# Side-chain changes in a minibinder against a Hymenobacter SpoIIAA-like protein

The target was a SpoIIAA-like protein from Hymenobacter.

Target sequence: MNSLPLAKETLYFQSAVGKLYYHPSGFVRLAWSAEPASLELIKSFYEQVLALLLNSNARKILSEHGGRAPLTGSAQQWIIESWLPRAMSQARTRHCAIVEGANPLHRLSTQSVLSVAPSDFISQRFSTNEAAEQWLVKIAI

Starting binder sequence: GEEEEEEEDERELRRMLKAFLENFREIIREGEENGVSPDEVRDVLIGFIKRFLRKMKKFMKKRRERQ

Folding the sequences together gives this model.
């Protein structure tokens, strides 16, 4: 057997936007669907992410982008100006591993949003879930 | 004191502008490497510029409030 048994994740929430899991290694995982979604559904999904971070005491995020297109500018602005500051202050979130999706416009757009995030919010992009998970697990929080 | 705070604010501003320019160039480079159309790159850059300007506005507001 070339792989070890992995601890089971718990599905916390799902919607047309995607699925949200708690990983017992101390991070939350966002598995984004490729379906377009309204601003209200995007906000609702992110509020569930914040709730899970708070309820589980996790401080780290793994975001799998899959095949989705970029979020709208209004969603991106809301994430940066409203959601992220709350995640950082309330849940003490400081790390986000991004598993890059197949859509190159989404990858470029994600880079542009993260480049204006606060300097103490650390994000890194990965091509695989395994690399992203390894990076998050090595962070001692 | 006040003079040391102003020097630190100037260093932070220079770091922000340097990072902005580096990221601006990187967005263009990655767009070209990944076959993103010029119109799509432009739209990403416009959003990036708008977000940076909002970040700058907040920085300047905080600076004024300390004085």
């Amino acid at each position: 057997m070339n792989s070890l048994p992995l601890a089971k994740e718990t599905l916390y929430f799902q919607s047309a936007v995607g699925k949200l899991y708690y990983h017992p290694s101390g991070f939350v995982r966002l598995a984004w669907s490729a379906e377009p979604a309204s601003l209200e559904l995007i906000k609702s999904f992110y509020e569930q992410v914040l709730a899970l971070l708070l309820n589980s005491n996790a401080r780290k995020i793994l975001s799998e982008h899959g095949g989705r297109a970029p979020l709208t500018g209004s969603a991106q602005q809301w994430i940066i100006e409203s959601w992220l500051p709350r995640a950082m202050s309330q849940a003490r979130t400081r790390h986000c591993a991004i598993v890059e999706g197949a859509n190159p416009l989404h990858r470029l757009s994600t880079q542009s949003v993260l480049s204006v995030a606060p300097s103490d919010f650390i994000s890194q992009r990965f091509s695989t879930n395994e690399a992203a998970e390894q990076w998050l697990v090595k962070i001692a929080i | 004191g006040e003079e040391e705070e102003e020097e630190e604010d100037e260093r932070e501003l220079r770091r922000m502008l340097k990072a902005f320019l580096e990221n601006f160039r990187e967005i263009i480079r990655e767009g070209e490497e990944n076959g993103v159309s010029p119109d799509e790159v432009r739209d990403v850059l416009i959003g990036f510029i708008k977000r940076f300007l909002r970040k700058m506005k907040k920085f300047m507001k905080k600076r004024r409030e300390r004085q």

All structures and binding effects described here were computed, not measured.

## p.Asn34Val + p.Phe52Trp

With p.Asn34Val + p.Phe52Trp, predicted binding was weaker than for the starting design, which remained the incumbent. Asn34, in the binder's first helix, had hydrogen-bonded to target Arg107, whereas valine rested against target Pro104. In the second helix, tryptophan only grazed target Val116, as Phe52 had. The lost hydrogen bond was a plausible cause, though neither change was isolated.

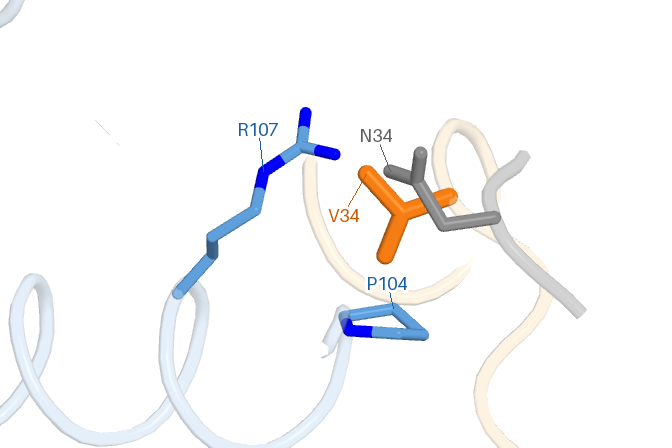
The p.Asn34Val change beside target Pro104 and Arg107, with the old side chain gray, the new one orange and target residues blue. Dashes in these pictures mark polar contacts in a single prediction; the text counts only contacts that most of the models share.

## p.Val41Phe

The change p.Val41Phe was predicted to be very harmful. Val41, in the second helix, had made only marginal contact with target Leu108, and with phenylalanine the binder could not be placed reliably. The ring probably needed more room than the site offered.

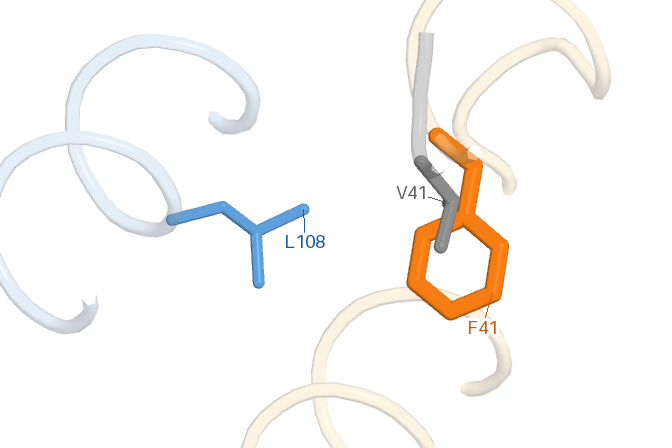
The p.Val41Phe change near target Leu108.

## p.Phe48Leu + p.Arg51Lys

Predicted binding was stronger with p.Phe48Leu + p.Arg51Lys, and this second-helix pair entered the incumbent. Leu48 kept phenylalanine's contact with target Ser112 but gave up Val116. Lys51 preserved arginine's hydrogen bonds to target Gln76 and Ser112 and its packing against Val113 and Val116, while also settling against Gln76, Ile80 and Ser112.

Elsewhere, binder Asn23 and Glu26 gained hydrogen bonds to target Gln111, and binder Arg54 lost its bond to target Gln77. The slimmer side chains may together have let the helices seat better.

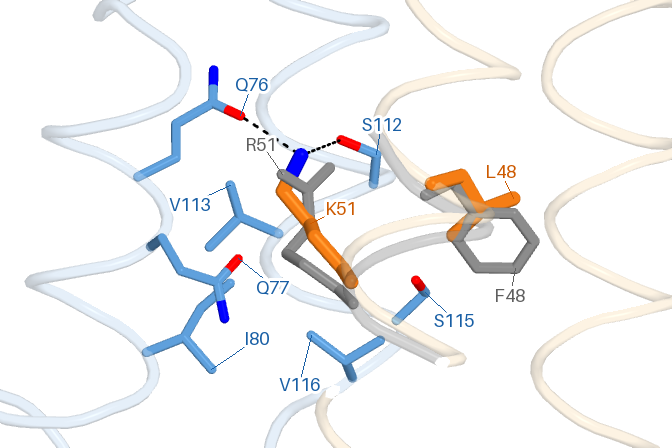
The p.Phe48Leu + p.Arg51Lys pair among target Gln76, Ile80, Ser112, Val113 and Val116.

## p.Glu26Leu

The predicted effect of p.Glu26Leu was neutral, so the incumbent stayed. This first-helix position exchanged a hydrogen bond to target Gln111 for packing against it, and binder Asn23 also packed there. The glutamate's bond appeared to be replaceable.

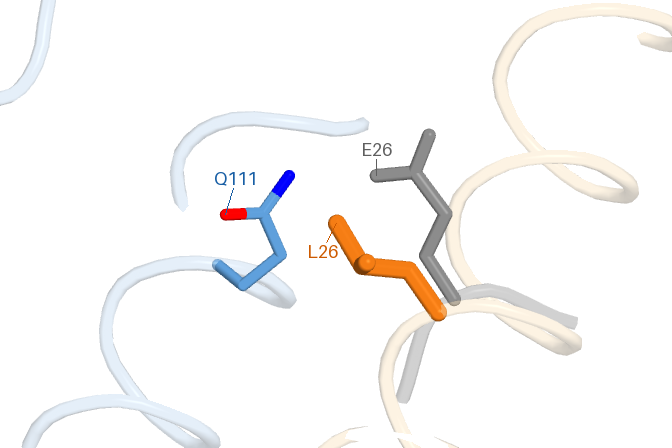
The p.Glu26Leu change beside target Gln111.

## p.Leu48Phe + p.Lys55Gln

For p.Leu48Phe + p.Lys55Gln, the predicted effect was strongly negative. The restored phenylalanine reached target Ser115 and Val116 as well as Ser112. Farther along the second helix, Lys55 had hydrogen-bonded to the target backbone at Val116 and Ala117, but the shorter, uncharged glutamine merely brushed Val116. Binder Asn23 also lost its bond to target Gln111, and binder Lys51 its packing against target Ser112. Extra aromatic contact apparently did not offset these losses.

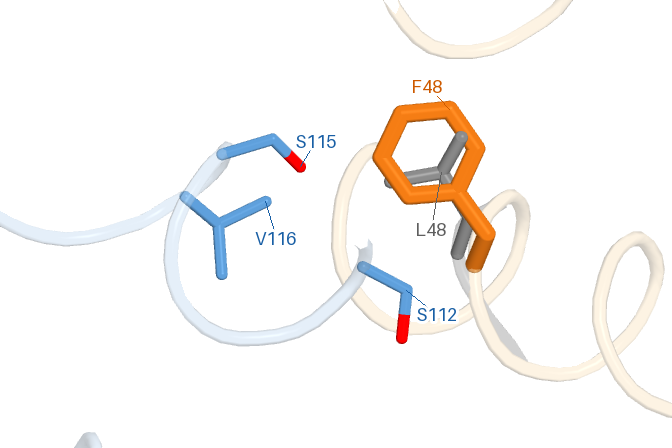
The p.Leu48Phe change with target Ser112, Ser115 and Val116.

## p.Val44Ile

Predicted binding weakened with p.Val44Ile. Val44, in the second helix, had lain against target Leu108. Isoleucine added target Leu105, but binder Lys51 stopped packing against target Ser112. The extra methyl group may have disturbed an already snug fit.

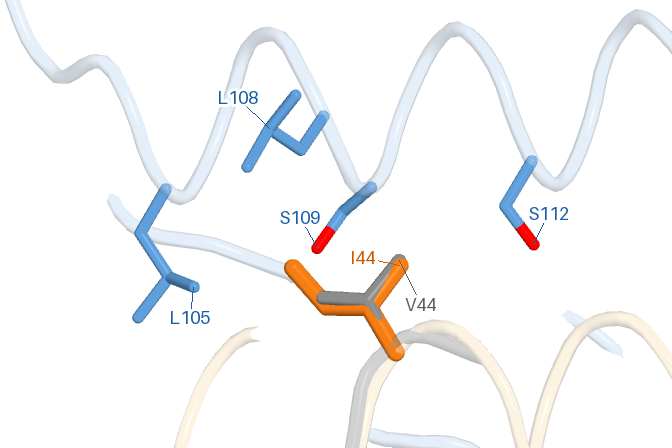
The p.Val44Ile change among target Leu105, Leu108, Ser109 and Ser112.

## p.Glu30Arg + p.Val36Ser

The candidate carrying p.Glu30Arg + p.Val36Ser had far weaker predicted binding, and no dependable bound arrangement emerged. Glu30, in the first helix, had formed a salt bridge with target Arg125, while Val36, in the binder's loop, had covered target Pro104 and Leu108. Charge repulsion, lost hydrophobic packing or both could have been responsible.

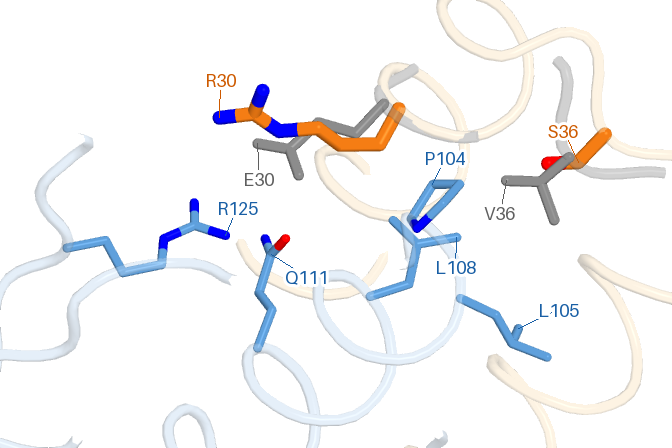
The p.Glu30Arg + p.Val36Ser candidate laid onto the incumbent's pose, near target Pro104, Leu108 and Arg125.

## p.Phe52Ser

The change p.Phe52Ser was predicted to be harmless but offered no gain, and it was not kept. Serine, like phenylalanine, only skimmed target Val116, suggesting that the ring contributed little. Binder Lys51 again lost its packing against target Ser112, so that loss alone seemed unlikely to explain the earlier setbacks.

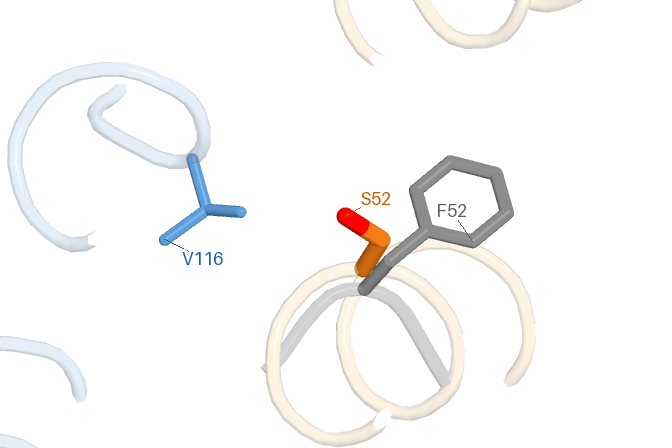
The p.Phe52Ser change near target Val116.

## p.Glu30Trp + p.Glu40Ile

Together, p.Glu30Trp + p.Glu40Ile had a strongly negative predicted effect and left the binder's placement uncertain. Tryptophan could not reproduce the salt bridge to target Arg125, and isoleucine replaced a second-helix glutamate that had leaned on target Leu105. This again suggested a need for an acid at binder position 30, although that position was never changed alone.

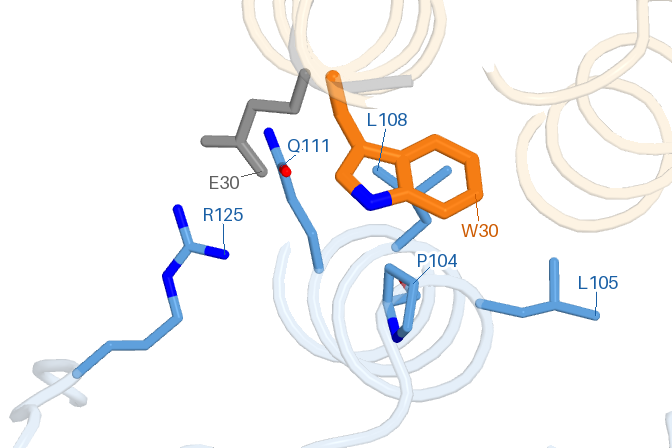
The p.Glu30Trp change, overlaid on the incumbent's pose, with target Leu108, Gln111 and Arg125.

## p.Glu26Asp + p.Gly31Pro

Predicted binding was much weaker for p.Glu26Asp + p.Gly31Pro, which yielded no trustworthy complex. Binder Glu26 had bonded to target Gln111, and binder Gly31 had sat just within reach of target Leu108. Proline lacks the backbone hydrogen that helices use for bonding, so it may have distorted the first helix.

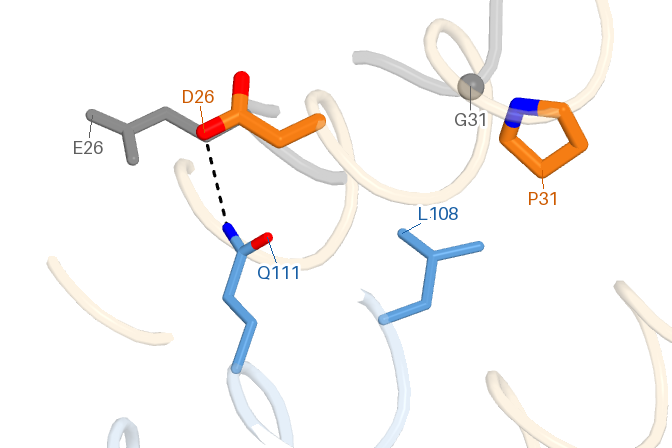
The p.Glu26Asp + p.Gly31Pro pair with target Leu108 and Gln111.

## p.Val41Phe + p.Lys55Leu

The pair p.Val41Phe + p.Lys55Leu was predicted to be severely harmful, with no convincing binding position. Leucine could not supply lysine's hydrogen bonds to the target backbone at Val116 and Ala117. However, p.Val41Phe had already produced this outcome alone, so the candidate revealed little about binder position 55.

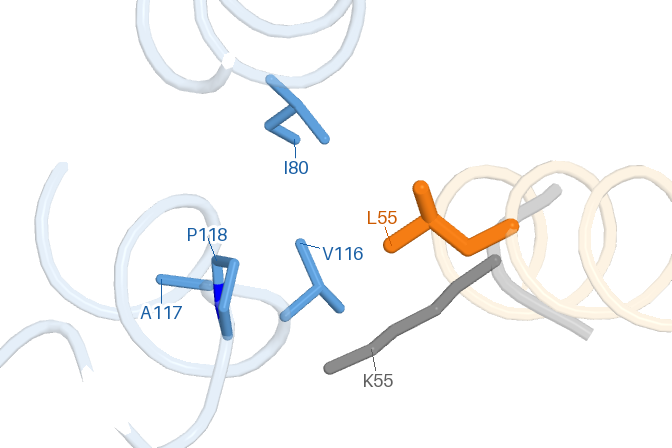
The p.Lys55Leu change near target Ile80, Val116, Ala117 and Pro118.

## p.Glu26Asp + p.Lys58Leu

With p.Glu26Asp + p.Lys58Leu, predicted binding was essentially unchanged, and the incumbent stood. The shorter aspartate scarcely reached target Gln111. In the second helix, Lys58 had rested against target Glu81, whereas leucine found no consistent partner. Both original contacts seemed dispensable, which pointed to proline as the likelier problem in p.Glu26Asp + p.Gly31Pro.

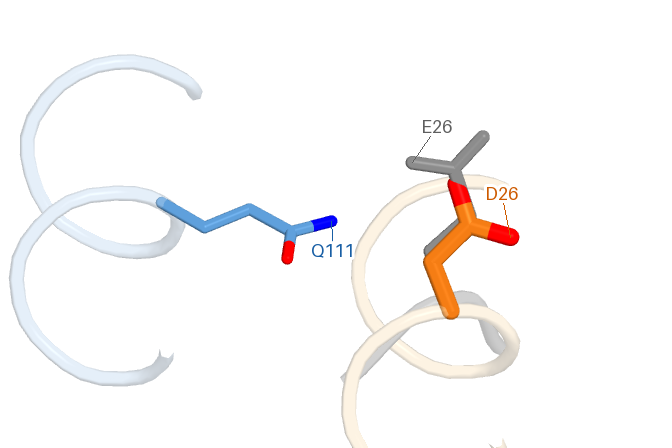
The p.Glu26Asp change beside target Gln111.

## p.Ile27Val + p.Asn34Asp

A large negative predicted effect followed p.Ile27Val + p.Asn34Asp, both in the first helix. Ile27 had packed against target Gln111 and Ser112, but valine only grazed Leu108. Asp34 stayed against target Pro104 and turned the hydrogen bond with Arg107 into a salt bridge. Meanwhile, binder Asn23 and Glu26 lost their bonds to target Gln111, as did binder Lys51 to target Ser112. Either change may have shifted the wider interface enough to outweigh the new charge pair.

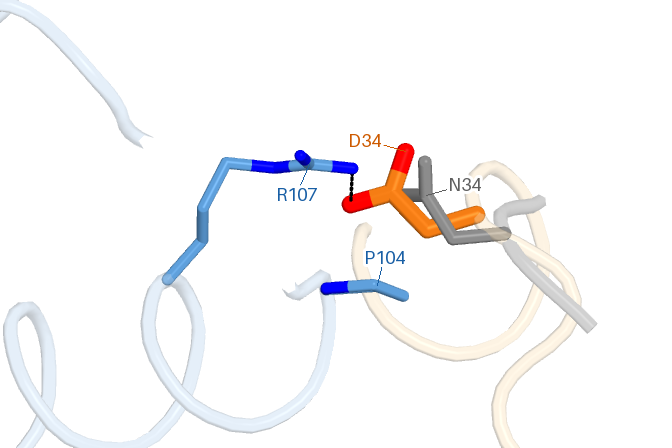
The p.Asn34Asp change with target Pro104 and Arg107.

## p.Ala19Lys + p.Glu26Asn

The combination p.Ala19Lys + p.Glu26Asn was predicted to be helpful and was carried forward. Ala19, in the first helix, had hardly reached target Ser115. Lysine packed against it and hydrogen-bonded to the target backbone at Leu114 and Ala117. Binder positions 23 and 26 lost their bonds to target Gln111, while binder Glu30 gained one. Lysine's reach was a plausible source of the benefit, but so was the rearranged bonding.

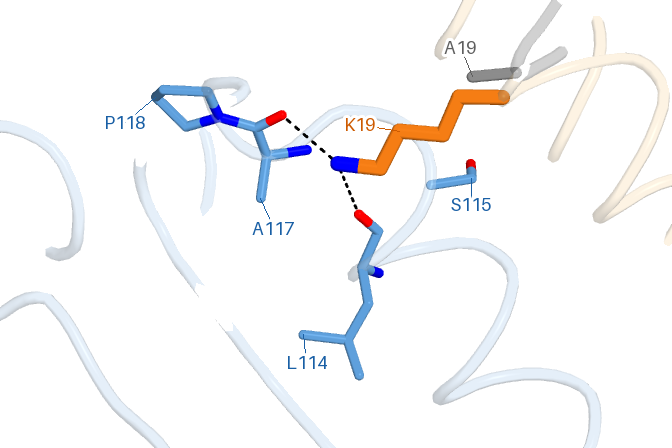
The p.Ala19Lys change among target Leu114, Ser115, Ala117 and Pro118.

## p.Asn23Thr

The predicted effect of p.Asn23Thr was positive, making this candidate the incumbent. Asn23, in the first helix, had lain against target Ser115, and threonine contacted Gln111 as well. Its branched, methyl-bearing side chain may have fitted this surface better. The gain came even though binder Lys19 lost its bond to target Ala117 and binder Ile27 its packing against target Gln111 and Ser112, so contacts explained it only partly.

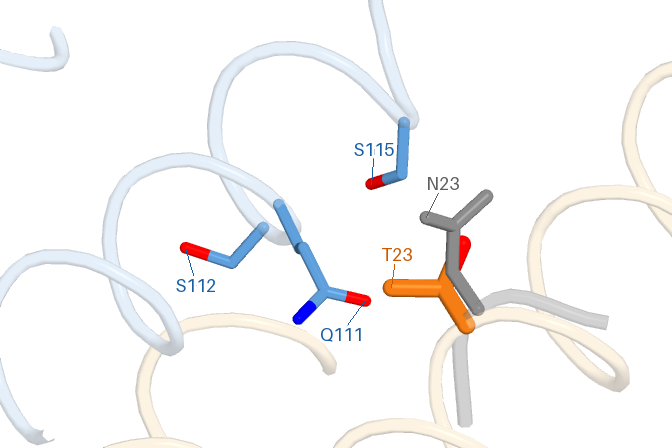
The p.Asn23Thr change beside target Gln111, Ser112 and Ser115.

## p.Arg15Tyr

Predicted binding stayed about the same with p.Arg15Tyr, which was not adopted. Arg15, in the first helix, had lightly touched target Ser119, and tyrosine packed against it. Added contact with this target loop apparently counted for little.

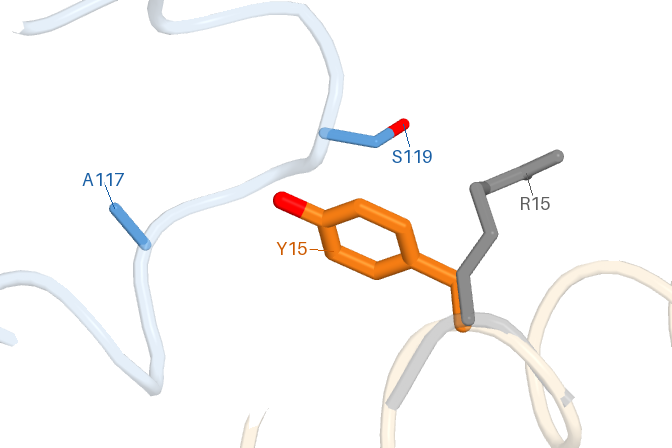
The p.Arg15Tyr change near target Ala117 and Ser119.

## The resulting design

The best design carried p.Ala19Lys + p.Asn23Thr + p.Glu26Asn + p.Phe48Leu + p.Arg51Lys. Its predicted binding was far stronger than the starting design's, and its interface was modelled with confidence.

Final binder sequence: GEEEEEEEDERELRRMLKKFLETFRNIIREGEENGVSPDEVRDVLIGLIKKFLRKMKKFMKKRRERQ

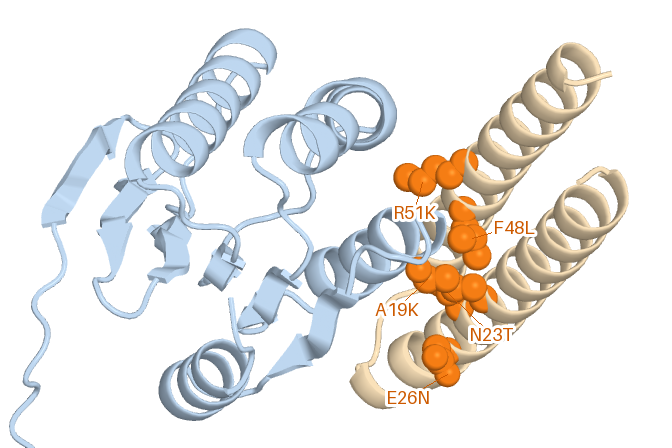
The whole final complex, with the target pale blue, the binder pale orange and side chains that differ from the start as orange spheres.

## What this target wants from a binder

The predictions favored compact hydrophobic side chains around target Pro104, Leu105 and Leu108, namely binder Val36, Val41 and Val44. Farther along that target helix, they favored binder Thr23 against target Gln111 and Ser115, and binder Leu48 together with Lys51, which linked target Gln76 and Ser112.

The preferred polar side chains were an acid at binder position 30 for target Arg125, asparagine at 34 for target Arg107, and lysines at 19 and 55 near target Ser115 to Ala117. These preferences came from paired changes and remained tentative. Binder positions 15, 26 and 58 tolerated replacement, and position 52 accepted serine.

The predictions argued against extra bulk at binder positions 41 and 44 and, less directly, against proline at 31, a shorter side chain at 27, a polar one at 36, or removing the charges at 30 and 55.